The target, a fatty acid kinase subunit A-like C-terminal domain-containing protein from Chloroflexota: MLSLIPDGDVDSVADRMTKAISNVKTGEITVATRSVEIDGVVVKDGQVIALLDGKLVVSAETVEQGVMDLLEKAEAAEHEIVTLFYGEGMTHVEANRIADVIRAKYSSLEVEVQEGAQPHYQFIISIE
The starting binder, a 92-residue minibinder: GPEDFSPREAIRIFDRKVVEKVRKILRERGKIDKEDIRKLVELFRELIQELGIENKVYVLIAFRILRRALRAVVDDGALPELEKFFIEIFRQ

Backbone model:
Amino acid sequence: MLSLIPDGDVDSVADRMTKAISNVKTGEITVATRSVEIDGVVVKDGQVIALLDGKLVVSAETVEQGVMDLLEKAEAAEHEIVTLFYGEGMTHVEANRIADVIRAKYSSLEVEVQEGAQPHYQFIISIE
Amino acid sequence: GPEDFSPREAIRIFDRKVVEKVRKILRERGKIDKEDIRKLVELFRELIQELGIENKVYVLIAFRILRRALRAVVDDGALPELEKFFIEIFRQ
């Protein structure tokens, strides 16, 4: 019995969804409130750090620089959409300012800003 | 410790539970209607409770990806329901 389910309708959509979800990268931006060592990187109190898919990859002097360095490490230029989820310690105005900096550097990216209201992280970032 | 939970684990659980539900709906009816969206929204709420409030944003990242992927198969009248849920969750 030959299958009559149209190729690319049901399973193709679900497979594309699974692939898109598996390819998303996530980042977190926070300010160290004490000296710590994560993944072999020593971070001093007051430094901005960024995690990419759970690994410390950035130490920076400012939140903006942490975001921009994170996006470079994530190879954001090879992606399509970046979403900034700003947390309790970040304002809508500042989050949108940083989004504009991203748009200026990555003219092909769609950049979205959402209130995440999460504690501890100035940003949680999805890269699709 | 600092590696007790991976942000990707919440996304992976979403993939396993939600995408399979979507696959079943599409196999049976070829389209996703408003009631299907409401059921998916309730599944999202259950996943946030199961995974904990601290993982809410990661579940919502997965939800946004789902929303974008579904546009080809969601009835036009059902898309606003996805947007309504997104707004409601972030206002809580």

The binder lies across a mixed surface. A target helix offers greasy residues (Val10, Val13, Ala14, Met17, Ile21) with acidic Asp11 among them. Beside it, strands carry Glu28, Phe85, Ile124 and Glu128, and loops contribute Asp53 and Gly116. The binder covers this mainly with helices 1 and 3, with a little help from helix 4. Every structure here is predicted, and the verdicts on binding are computed from those predicted interfaces, not measured.

The starting binder is the first baseline. Each design changes the current baseline, which is replaced only when a design improves on it.

### Positions 7, 27 and 64

What happens with valine in place of Pro7 and asparagine in place of Arg27, both on helix 1, and valine in place of Arg64 on helix 3? The modelled interface deteriorates sharply, and the baseline stays. Pro7 only grazes the target's Thr26 and Glu28, but Arg27 and Arg64 form salt bridges with the target's Asp11 and Glu112. The new design has no reliable predicted pose. Losing two positive charges that face acidic residues may contribute.

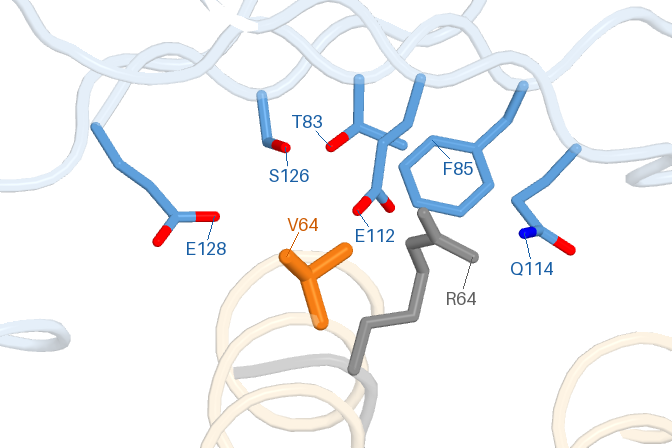
Valine in place of Arg64, with the old side chain gray, the new one orange, and the target's Phe85, Glu112 and Glu128 among the residues in blue. The close-ups each come from a single predicted structure, whose polar contacts are dashed; the text follows the consensus of the predictions, so the two can differ.

### Positions 7, 22 and 57

Can the binder take arginine in place of Pro7, tyrosine in place of Val22 on helix 1, and leucine in place of Val57 on helix 3? The calculation strongly disfavors it, so the baseline is unchanged. Val22 rests against the target's Met17, and Val57 against its Phe85, Gly116 and Ile124. With the changes, the model cannot place the binder dependably. The bulkier side chains at 22 and 57 may fit poorly, though the design doesn't separate them.

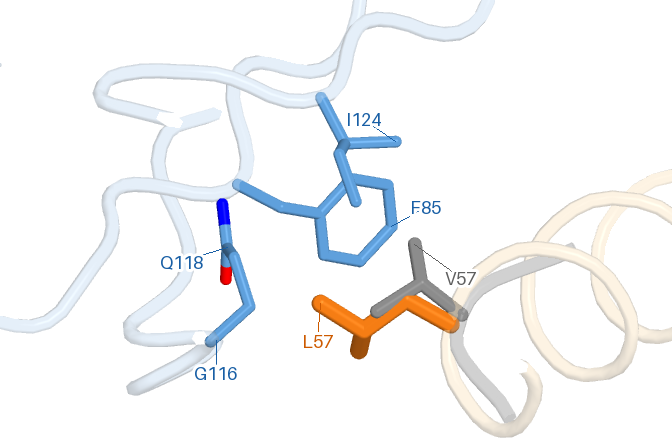
Leucine in place of Val57, near the target's Phe85, Gly116, Gln118 and Ile124.

### Positions 66, 68 and 86

How does the interface respond to tryptophan in place of Leu66 and asparagine in place of Arg68 on helix 3, plus tryptophan in place of Phe86 on helix 4? It deteriorates plainly, and the baseline holds. Trp66 keeps Leu66's contact with the target's Met17, and position 86 has no steady contact either way. Arg68 touches the target's Ile81 and pairs with Glu112 and Glu128, whereas Asn68 holds nothing steadily. That is the visible loss, but not a proven cause.

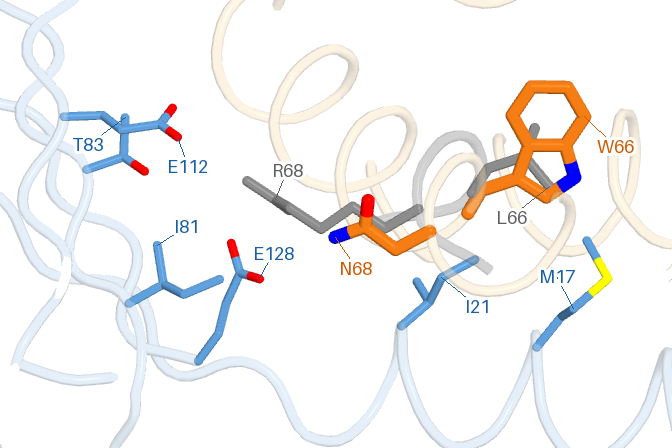
Tryptophan in place of Leu66 and asparagine in place of Arg68, with the target's Met17, Ile81, Glu112 and Glu128 among the residues drawn.

### Positions 15, 26 and 58

What if isoleucine stands in place of Asp15 and valine in place of Leu26 on helix 1, with leucine in place of Tyr58 on helix 3? The modelled interface deteriorates sharply; nothing is carried forward. Asp15 hydrogen-bonds to the target's Thr18, and Tyr58 to its Glu28, while Leu26 covers Val10 and Val13. No trustworthy pose survives. Isoleucine and leucine have no polar side-chain groups to replace those hydrogen bonds, which may matter here.

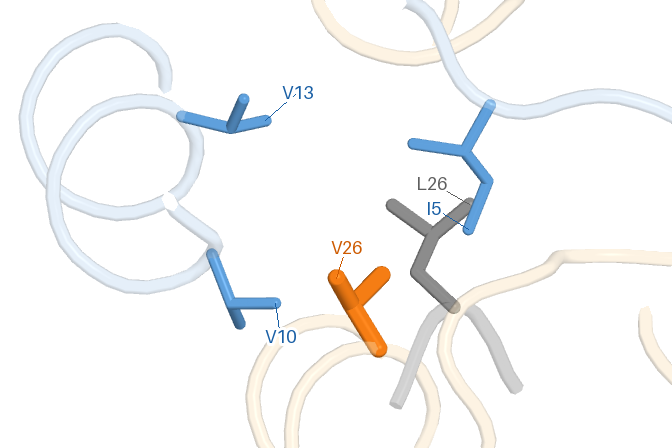
Valine in place of Leu26, near the target's Ile5, Val10 and Val13.

### Positions 8, 11 and 19

Does helix 1 work better with tyrosine in place of Arg8, valine in place of Ile11 and isoleucine in place of Val19? No: the design is plainly disfavored, and the baseline remains. Tyr8 gives up a salt bridge with the target's Asp53 but reaches Thr26, Glu28 and Gly54 as well, with a hydrogen bond to Glu28. Ile19 trades Ala14 for Thr18 and Ile21 while keeping Met17. Val11, however, loses Ile11's contacts with the target's Ile21 and Val24, perhaps because it is shorter.

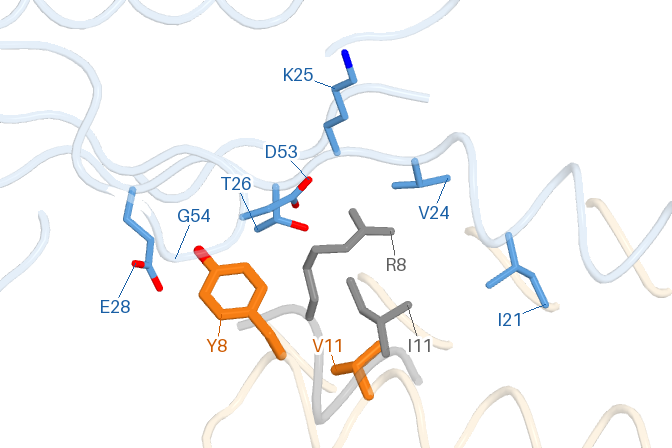
Tyrosine in place of Arg8 and valine in place of Ile11, with the target's Ile21, Val24, Glu28 and Asp53 among the residues drawn.

### Positions 14, 27 and 64

How about arginine in place of Phe14 and proline in place of Arg27 on helix 1, together with tyrosine in place of Arg64 on helix 3? The calculation strongly disfavors the design, leaving the baseline as it was. Phe14 sits against the target's Ile21, and the two original arginines pair with Asp11 and Glu112. The altered binder gets no dependable placement. Neither proline nor tyrosine can supply the lost positive charge, a plausible part of the problem.

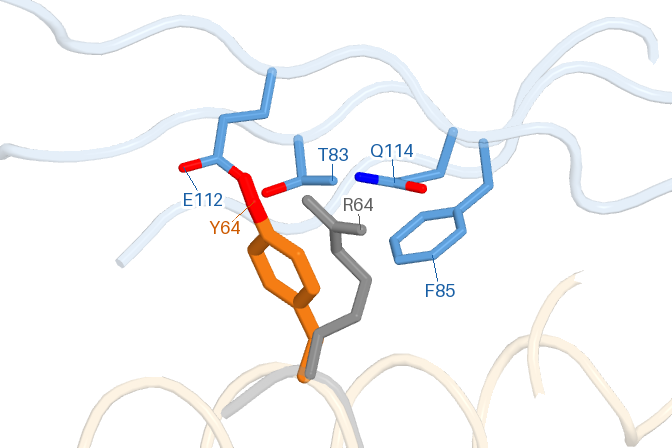
Tyrosine in place of Arg64, near the target's Thr83, Phe85, Glu112 and Gln114.

### Positions 7, 27 and 57

Would aspartate in place of Pro7, tyrosine in place of Arg27 and phenylalanine in place of Val57 serve better? The modelled interface deteriorates sharply, and the baseline is kept. Pro7 offers only faint contact, but Arg27 has its salt bridge with the target's Asp11, and Val57 touches Phe85, Gly116 and Ile124. The prediction for the new design is too uncertain to read contacts from. Tyr27 lacks the charge that pairs with Asp11, which may hurt.

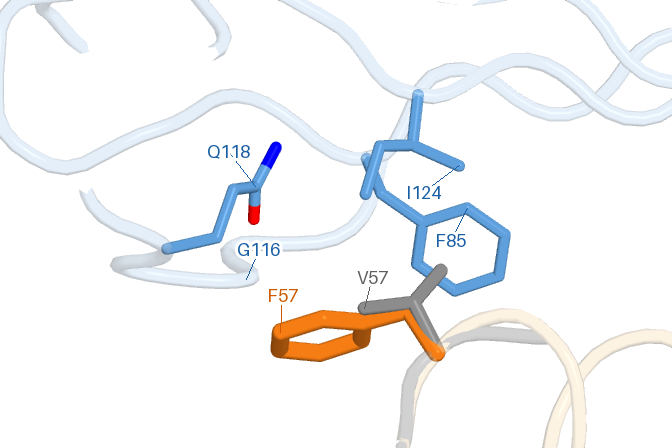
Phenylalanine in place of Val57, near the target's Phe85, Gly116, Gln118 and Ile124.

### Positions 3, 64 and 68

What follows from glutamine in place of Glu3 in the opening loop, methionine in place of Arg64 and tyrosine in place of Arg68? A sharp deterioration in the modelled interface, so the baseline stands. Glu3 has no steady contact at this stage. Arg64 and Arg68 both pair with the target's Glu112, and Arg68 also with Glu128. The changed binder has no convincing pose. Uncharged Met64 and Tyr68 cannot form those salt bridges, though the combination hides each one's share.

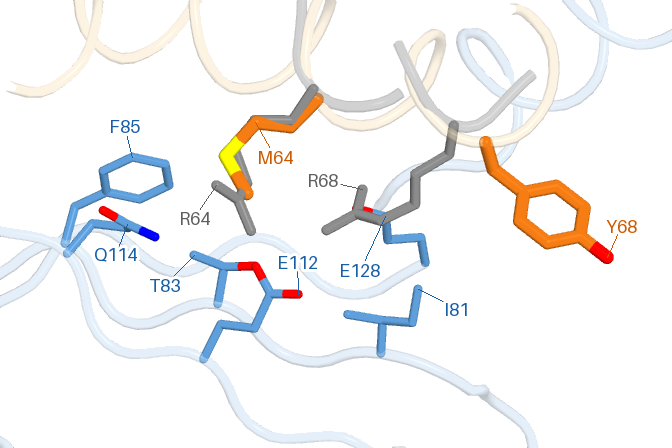
Methionine in place of Arg64 and tyrosine in place of Arg68, with the target's Ile81, Glu112 and Glu128 among the residues drawn.

### Positions 19, 23 and 90

Can the interface be trimmed, with alanine in place of Val19, serine in place of Arg23 and, on helix 4, alanine in place of Phe90? It plainly deteriorates, and the baseline is retained. Ala19 loses the target's Met17 and only brushes Ala14. Ser23 gives up salt bridges with the target's Asp11 and Asp15. Ala90 drops Phe90's contacts with Phe85, Glu115 and Gly116. All three replacements are smaller, which probably leaves less surface in contact.

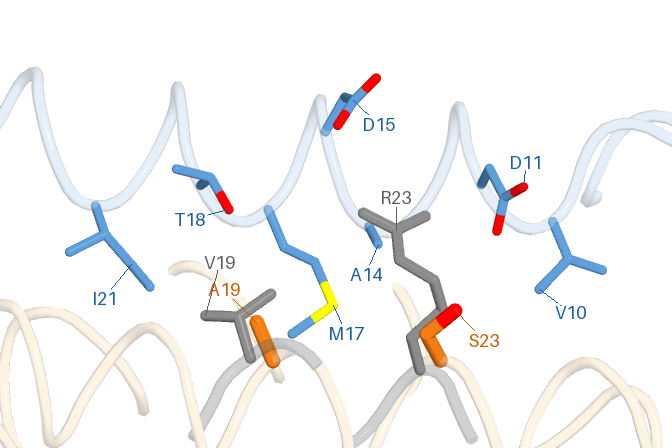
Alanine in place of Val19 and serine in place of Arg23, with the target's Asp11, Ala14, Asp15 and Met17 among the residues drawn.

### Positions 8, 64 and 65

What do tyrosine in place of Arg8, lysine in place of Arg64 and lysine in place of Ile65 do together? The modelled interface improves greatly, and all three changes enter the baseline. Tyr8 swaps the salt bridge with the target's Asp53 for contact with Asp53 and Gly54. Lys64 keeps the pairing with Glu112, adds one with Glu128, and touches Phe85 and Ser126. Lys65 retains only Val24 of Ile65's contacts. The second acidic partner for Lys64 may help, but the whole pose shifts, so no single change earns the credit.

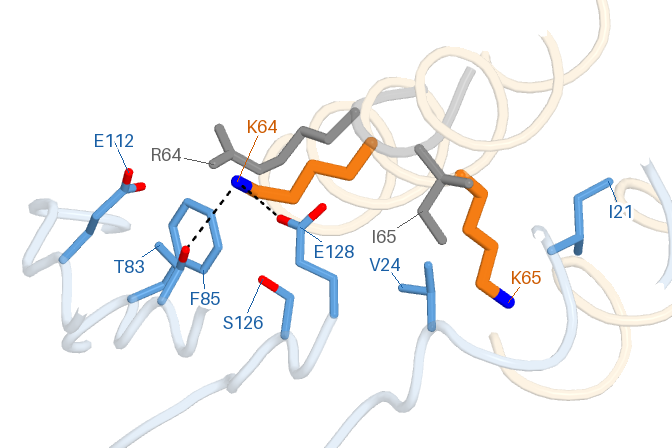
Lysine in place of Arg64 and of Ile65, with the target's Val24, Phe85, Glu112 and Glu128 among the residues drawn.

### Positions 8, 27 and 69

Next, what of valine in place of Tyr8, aspartate in place of Arg27 and leucine in place of Ala69 on helix 3? The calculation plainly disfavors them, and the baseline keeps its residues. Val8 still meets the target's Asp53 but loses Gly54, Asp27 only skims Val10, and Leu69 keeps Met17 while losing Ile21. Valine's smaller size may explain the thinner contact at position 8; the cause of the overall result stays unresolved.

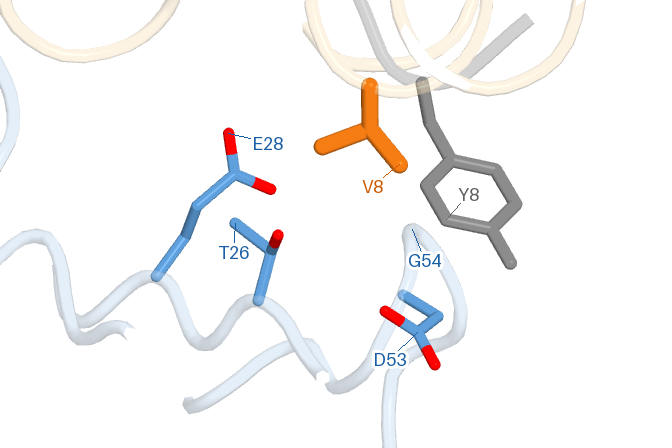
Valine in place of Tyr8, near the target's Thr26, Glu28, Asp53 and Gly54.

### Positions 27, 65 and 70

Is there room for asparagine in place of Arg27, glutamine in place of Lys65 and proline in place of Leu70? The modelled interface deteriorates sharply, so none is kept. In the baseline, Arg27 touches the target's Val10, Lys65 touches Val24, and Leu70 makes slight contact with Met17. Afterward the model commits to no clear arrangement. Proline tends to disrupt helices, and position 70 lies within helix 3, so it is one likely contributor.

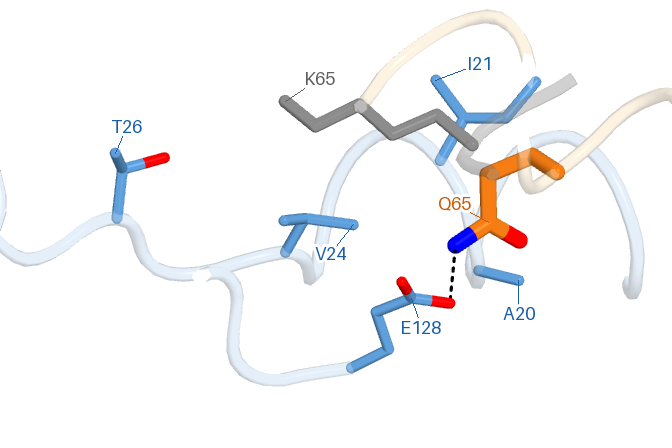
Glutamine in place of Lys65, with the target's Ala20, Ile21, Val24 and Glu128 among the residues drawn.

### Positions 19, 68 and 69

How does the target receive serine in place of Val19, glutamate in place of Arg68 and methionine in place of Ala69? The design is plainly disfavored, and the baseline continues. Ser19 exchanges the target's Ala14 for Thr18, including a hydrogen bond, while Met69 keeps both Met17 and Ile21. Arg68 pairs with the target's Glu80 and Glu128; Glu68 instead brings a negative charge close to Glu128. That repulsion is a reasonable suspect.

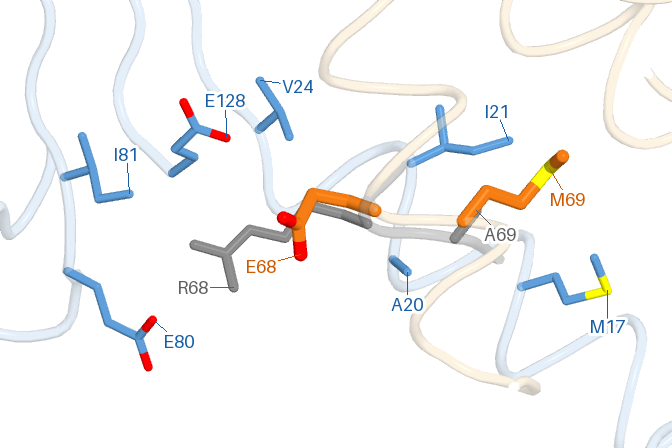
Glutamate in place of Arg68 and methionine in place of Ala69, with the target's Met17, Val24, Glu80 and Glu128 among the residues drawn.

### Positions 7, 12 and 30

What about glutamine in place of Pro7, methionine in place of Arg12 and threonine in place of Gly30, in the loop after helix 1? The modelled interface plainly deteriorates, and the baseline is untouched. Gln7 loses a faint contact with the target's Glu28, and position 12 has no steady contact before or after. Thr30 gains a backbone-to-backbone hydrogen bond with the target's Leu4. Nearby, Leu26 gains Leu4 but loses Pro6 and Val13. These mixed contacts do not clearly explain the result.

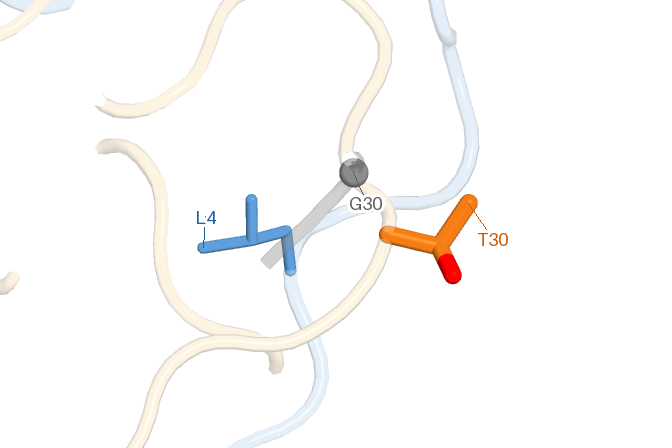
Threonine in place of Gly30, near the target's Leu4, with the old binder laid onto the new pose.

### Positions 64, 68 and 69

Could helix 3 carry methionine in place of Lys64, phenylalanine in place of Arg68 and glycine in place of Ala69? The calculation strongly disfavors this, and the baseline remains. Met64 still touches the target's Phe85 and Ser126 but loses the salt bridges with Glu112 and Glu128. Phe68 keeps Val24 and Glu128 and adds Ala20, without Arg68's charge pairing. Gly69 has only weak contacts. The missing charge at 64 may weigh heavily, but the changes came together.

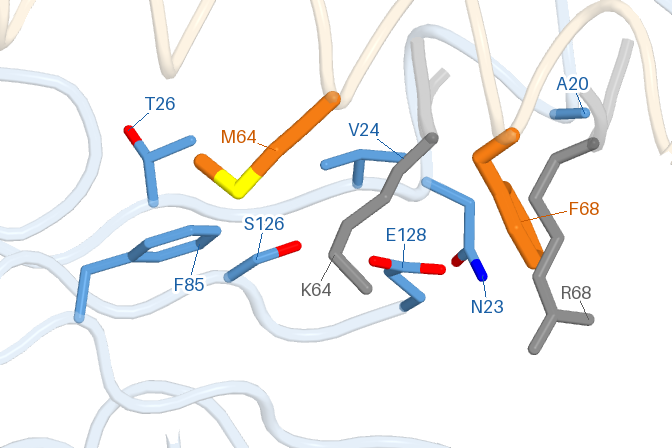
Methionine in place of Lys64 and phenylalanine in place of Arg68, with the target's Ala20, Val24, Phe85 and Glu128 among the residues drawn.

### Positions 22, 64 and 73

What becomes of the interface with glutamate in place of Val22, phenylalanine in place of Lys64 and alanine in place of Val73 near the end of helix 3? It deteriorates sharply; the baseline is not replaced. Val22 meets the target's Met17, Lys64 pairs with Glu112 and Glu128, and Val73 covers Pro6, Val13, Arg16 and Met17. The resulting pose cannot be trusted. Glu22 would set a charge where a greasy contact was, one possible reason among three.

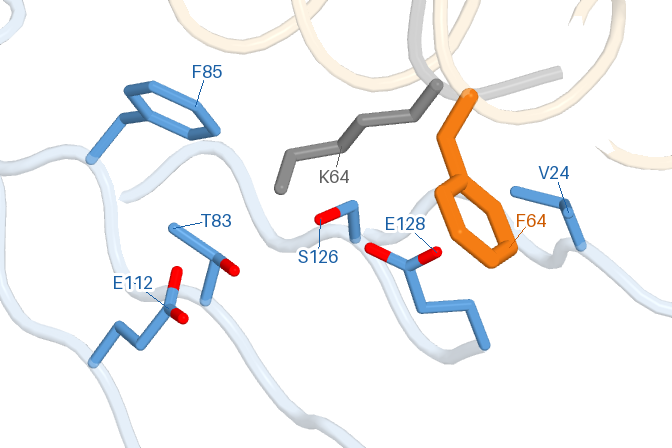
Phenylalanine in place of Lys64, laid onto the earlier design's pose, with the target's Phe85, Glu112 and Glu128 among the residues drawn.

### Positions 68, 75 and 81

And alanine in place of Arg68, arginine in place of Asp75 in the loop after helix 3, and isoleucine in place of Glu81 on helix 4? The modelled interface improves plainly, and all three changes join the baseline. Ala68 gives up salt bridges with the target's Glu80 and Glu128 and settles against Ala20. Asp75 had no steady contact, while Arg75 forms a salt bridge with the target's Asp7. Ile81 keeps Glu81's contact with Leu2. The new pairing of opposite charges at 75 may help, though its share is not isolated.

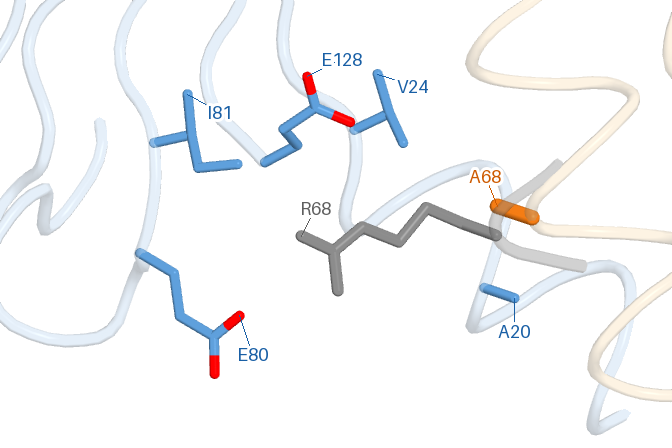
Alanine in place of Arg68, near the target's Ala20, Val24, Glu80, Ile81 and Glu128.

### Positions 15, 18 and 67

Does the baseline tolerate serine in place of Asp15, phenylalanine in place of Val18 and alanine in place of Arg67? The calculation strongly disfavors the design, and the baseline stays. Ser15 only grazes the target's Ile21, where Asp15 has firm contact; Phe18 loses Val18's slight touch on Met17; position 67 has no steady contact in either case. The pose also shifts, and Tyr58 loses contact with the target's Glu28. Serine's smaller size may matter, but these local losses do not fully explain so large a drop.

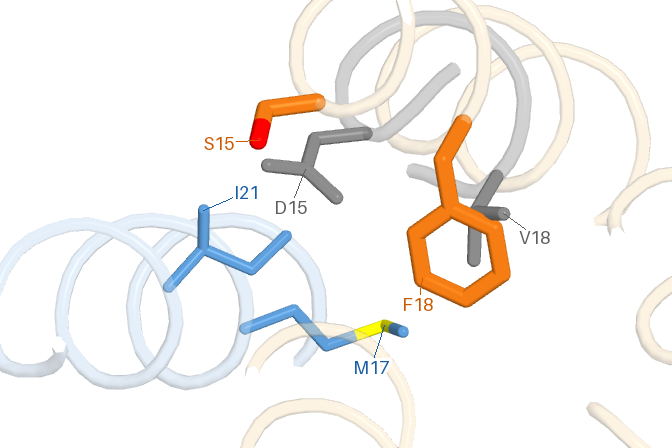
Serine in place of Asp15 and phenylalanine in place of Val18, near the target's Met17 and Ile21.

### Positions 3, 58 and 64

What if tyrosine replaces Glu3, asparagine replaces Tyr58 and arginine replaces Lys64? The modelled interface deteriorates sharply, and the baseline is kept. Glu3 now has a salt bridge with the target's Arg34, which uncharged Tyr3 cannot form. Asn58 loses Tyr58's contacts with Glu28 and Ile124, including a hydrogen bond. Arg64 still pairs with Glu128 and adds Glu112, so the clearer losses lie at 3 and 58.

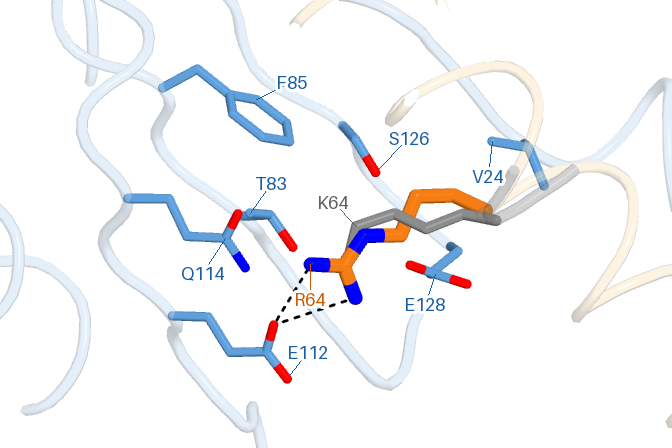
Arginine in place of Lys64, with the target's Thr83, Glu112, Ser126 and Glu128 among the residues drawn.

### The best design

The overall best is the last baseline, with Tyr8, Lys64, Lys65, Ala68, Arg75 and Ile81. The calculation favors it strongly over the start, with a confident predicted interface: GPEDFSPYEAIRIFDRKVVEKVRKILRERGKIDKEDIRKLVELFRELIQELGIENKVYVLIAFKKLRAALRAVVRDGALPILEKFFIEIFRQ

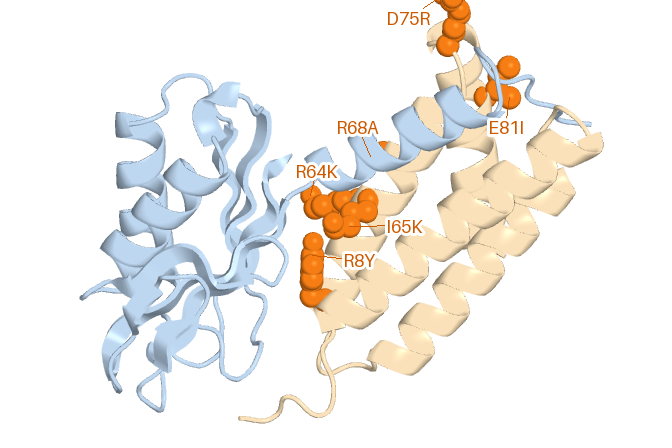
The whole final complex, with the target pale blue, the binder pale orange, and the side chains that differ from the start as orange spheres.

### What this target wants from a binder

The predictions favor a greasy stripe along helix 1 and helix 3. Val19, Val22 and Leu26 cover the target's Val10, Val13, Ala14 and Met17, while Ala69 and Val73 add to that contact. Every replacement tried at these positions falls in a disfavored design, though always alongside other changes. Val57 likewise appears best left alone: both larger replacements coincide with an unreliable pose.

Around that stripe, charge and polarity seem to matter. A positive side chain at 64 suits the target's Glu112 and Glu128; every uncharged replacement there belongs to a strongly disfavored design. Lysine is in the best design, but its advantage over arginine is not isolated. Arg23 and Arg27 face Asp11, Arg75 faces Asp7, and Glu3 faces Arg34. Tyr58 gives both contact and a hydrogen bond to Glu28.

Some positions carry more doubt. Tyr8 appears in both a disfavored and a favored combination, so its value depends on context or on its companions. At 68, small alanine is part of an improvement, while asparagine, tyrosine, glutamate and phenylalanine are not. Its salt bridges therefore seem dispensable.

The predictions advise against uncharged residues at 64, negative charge near Glu128, proline within the helices, and loss of the polar contacts at 15 and 58. Since changes came in threes, these are leads to test one at a time.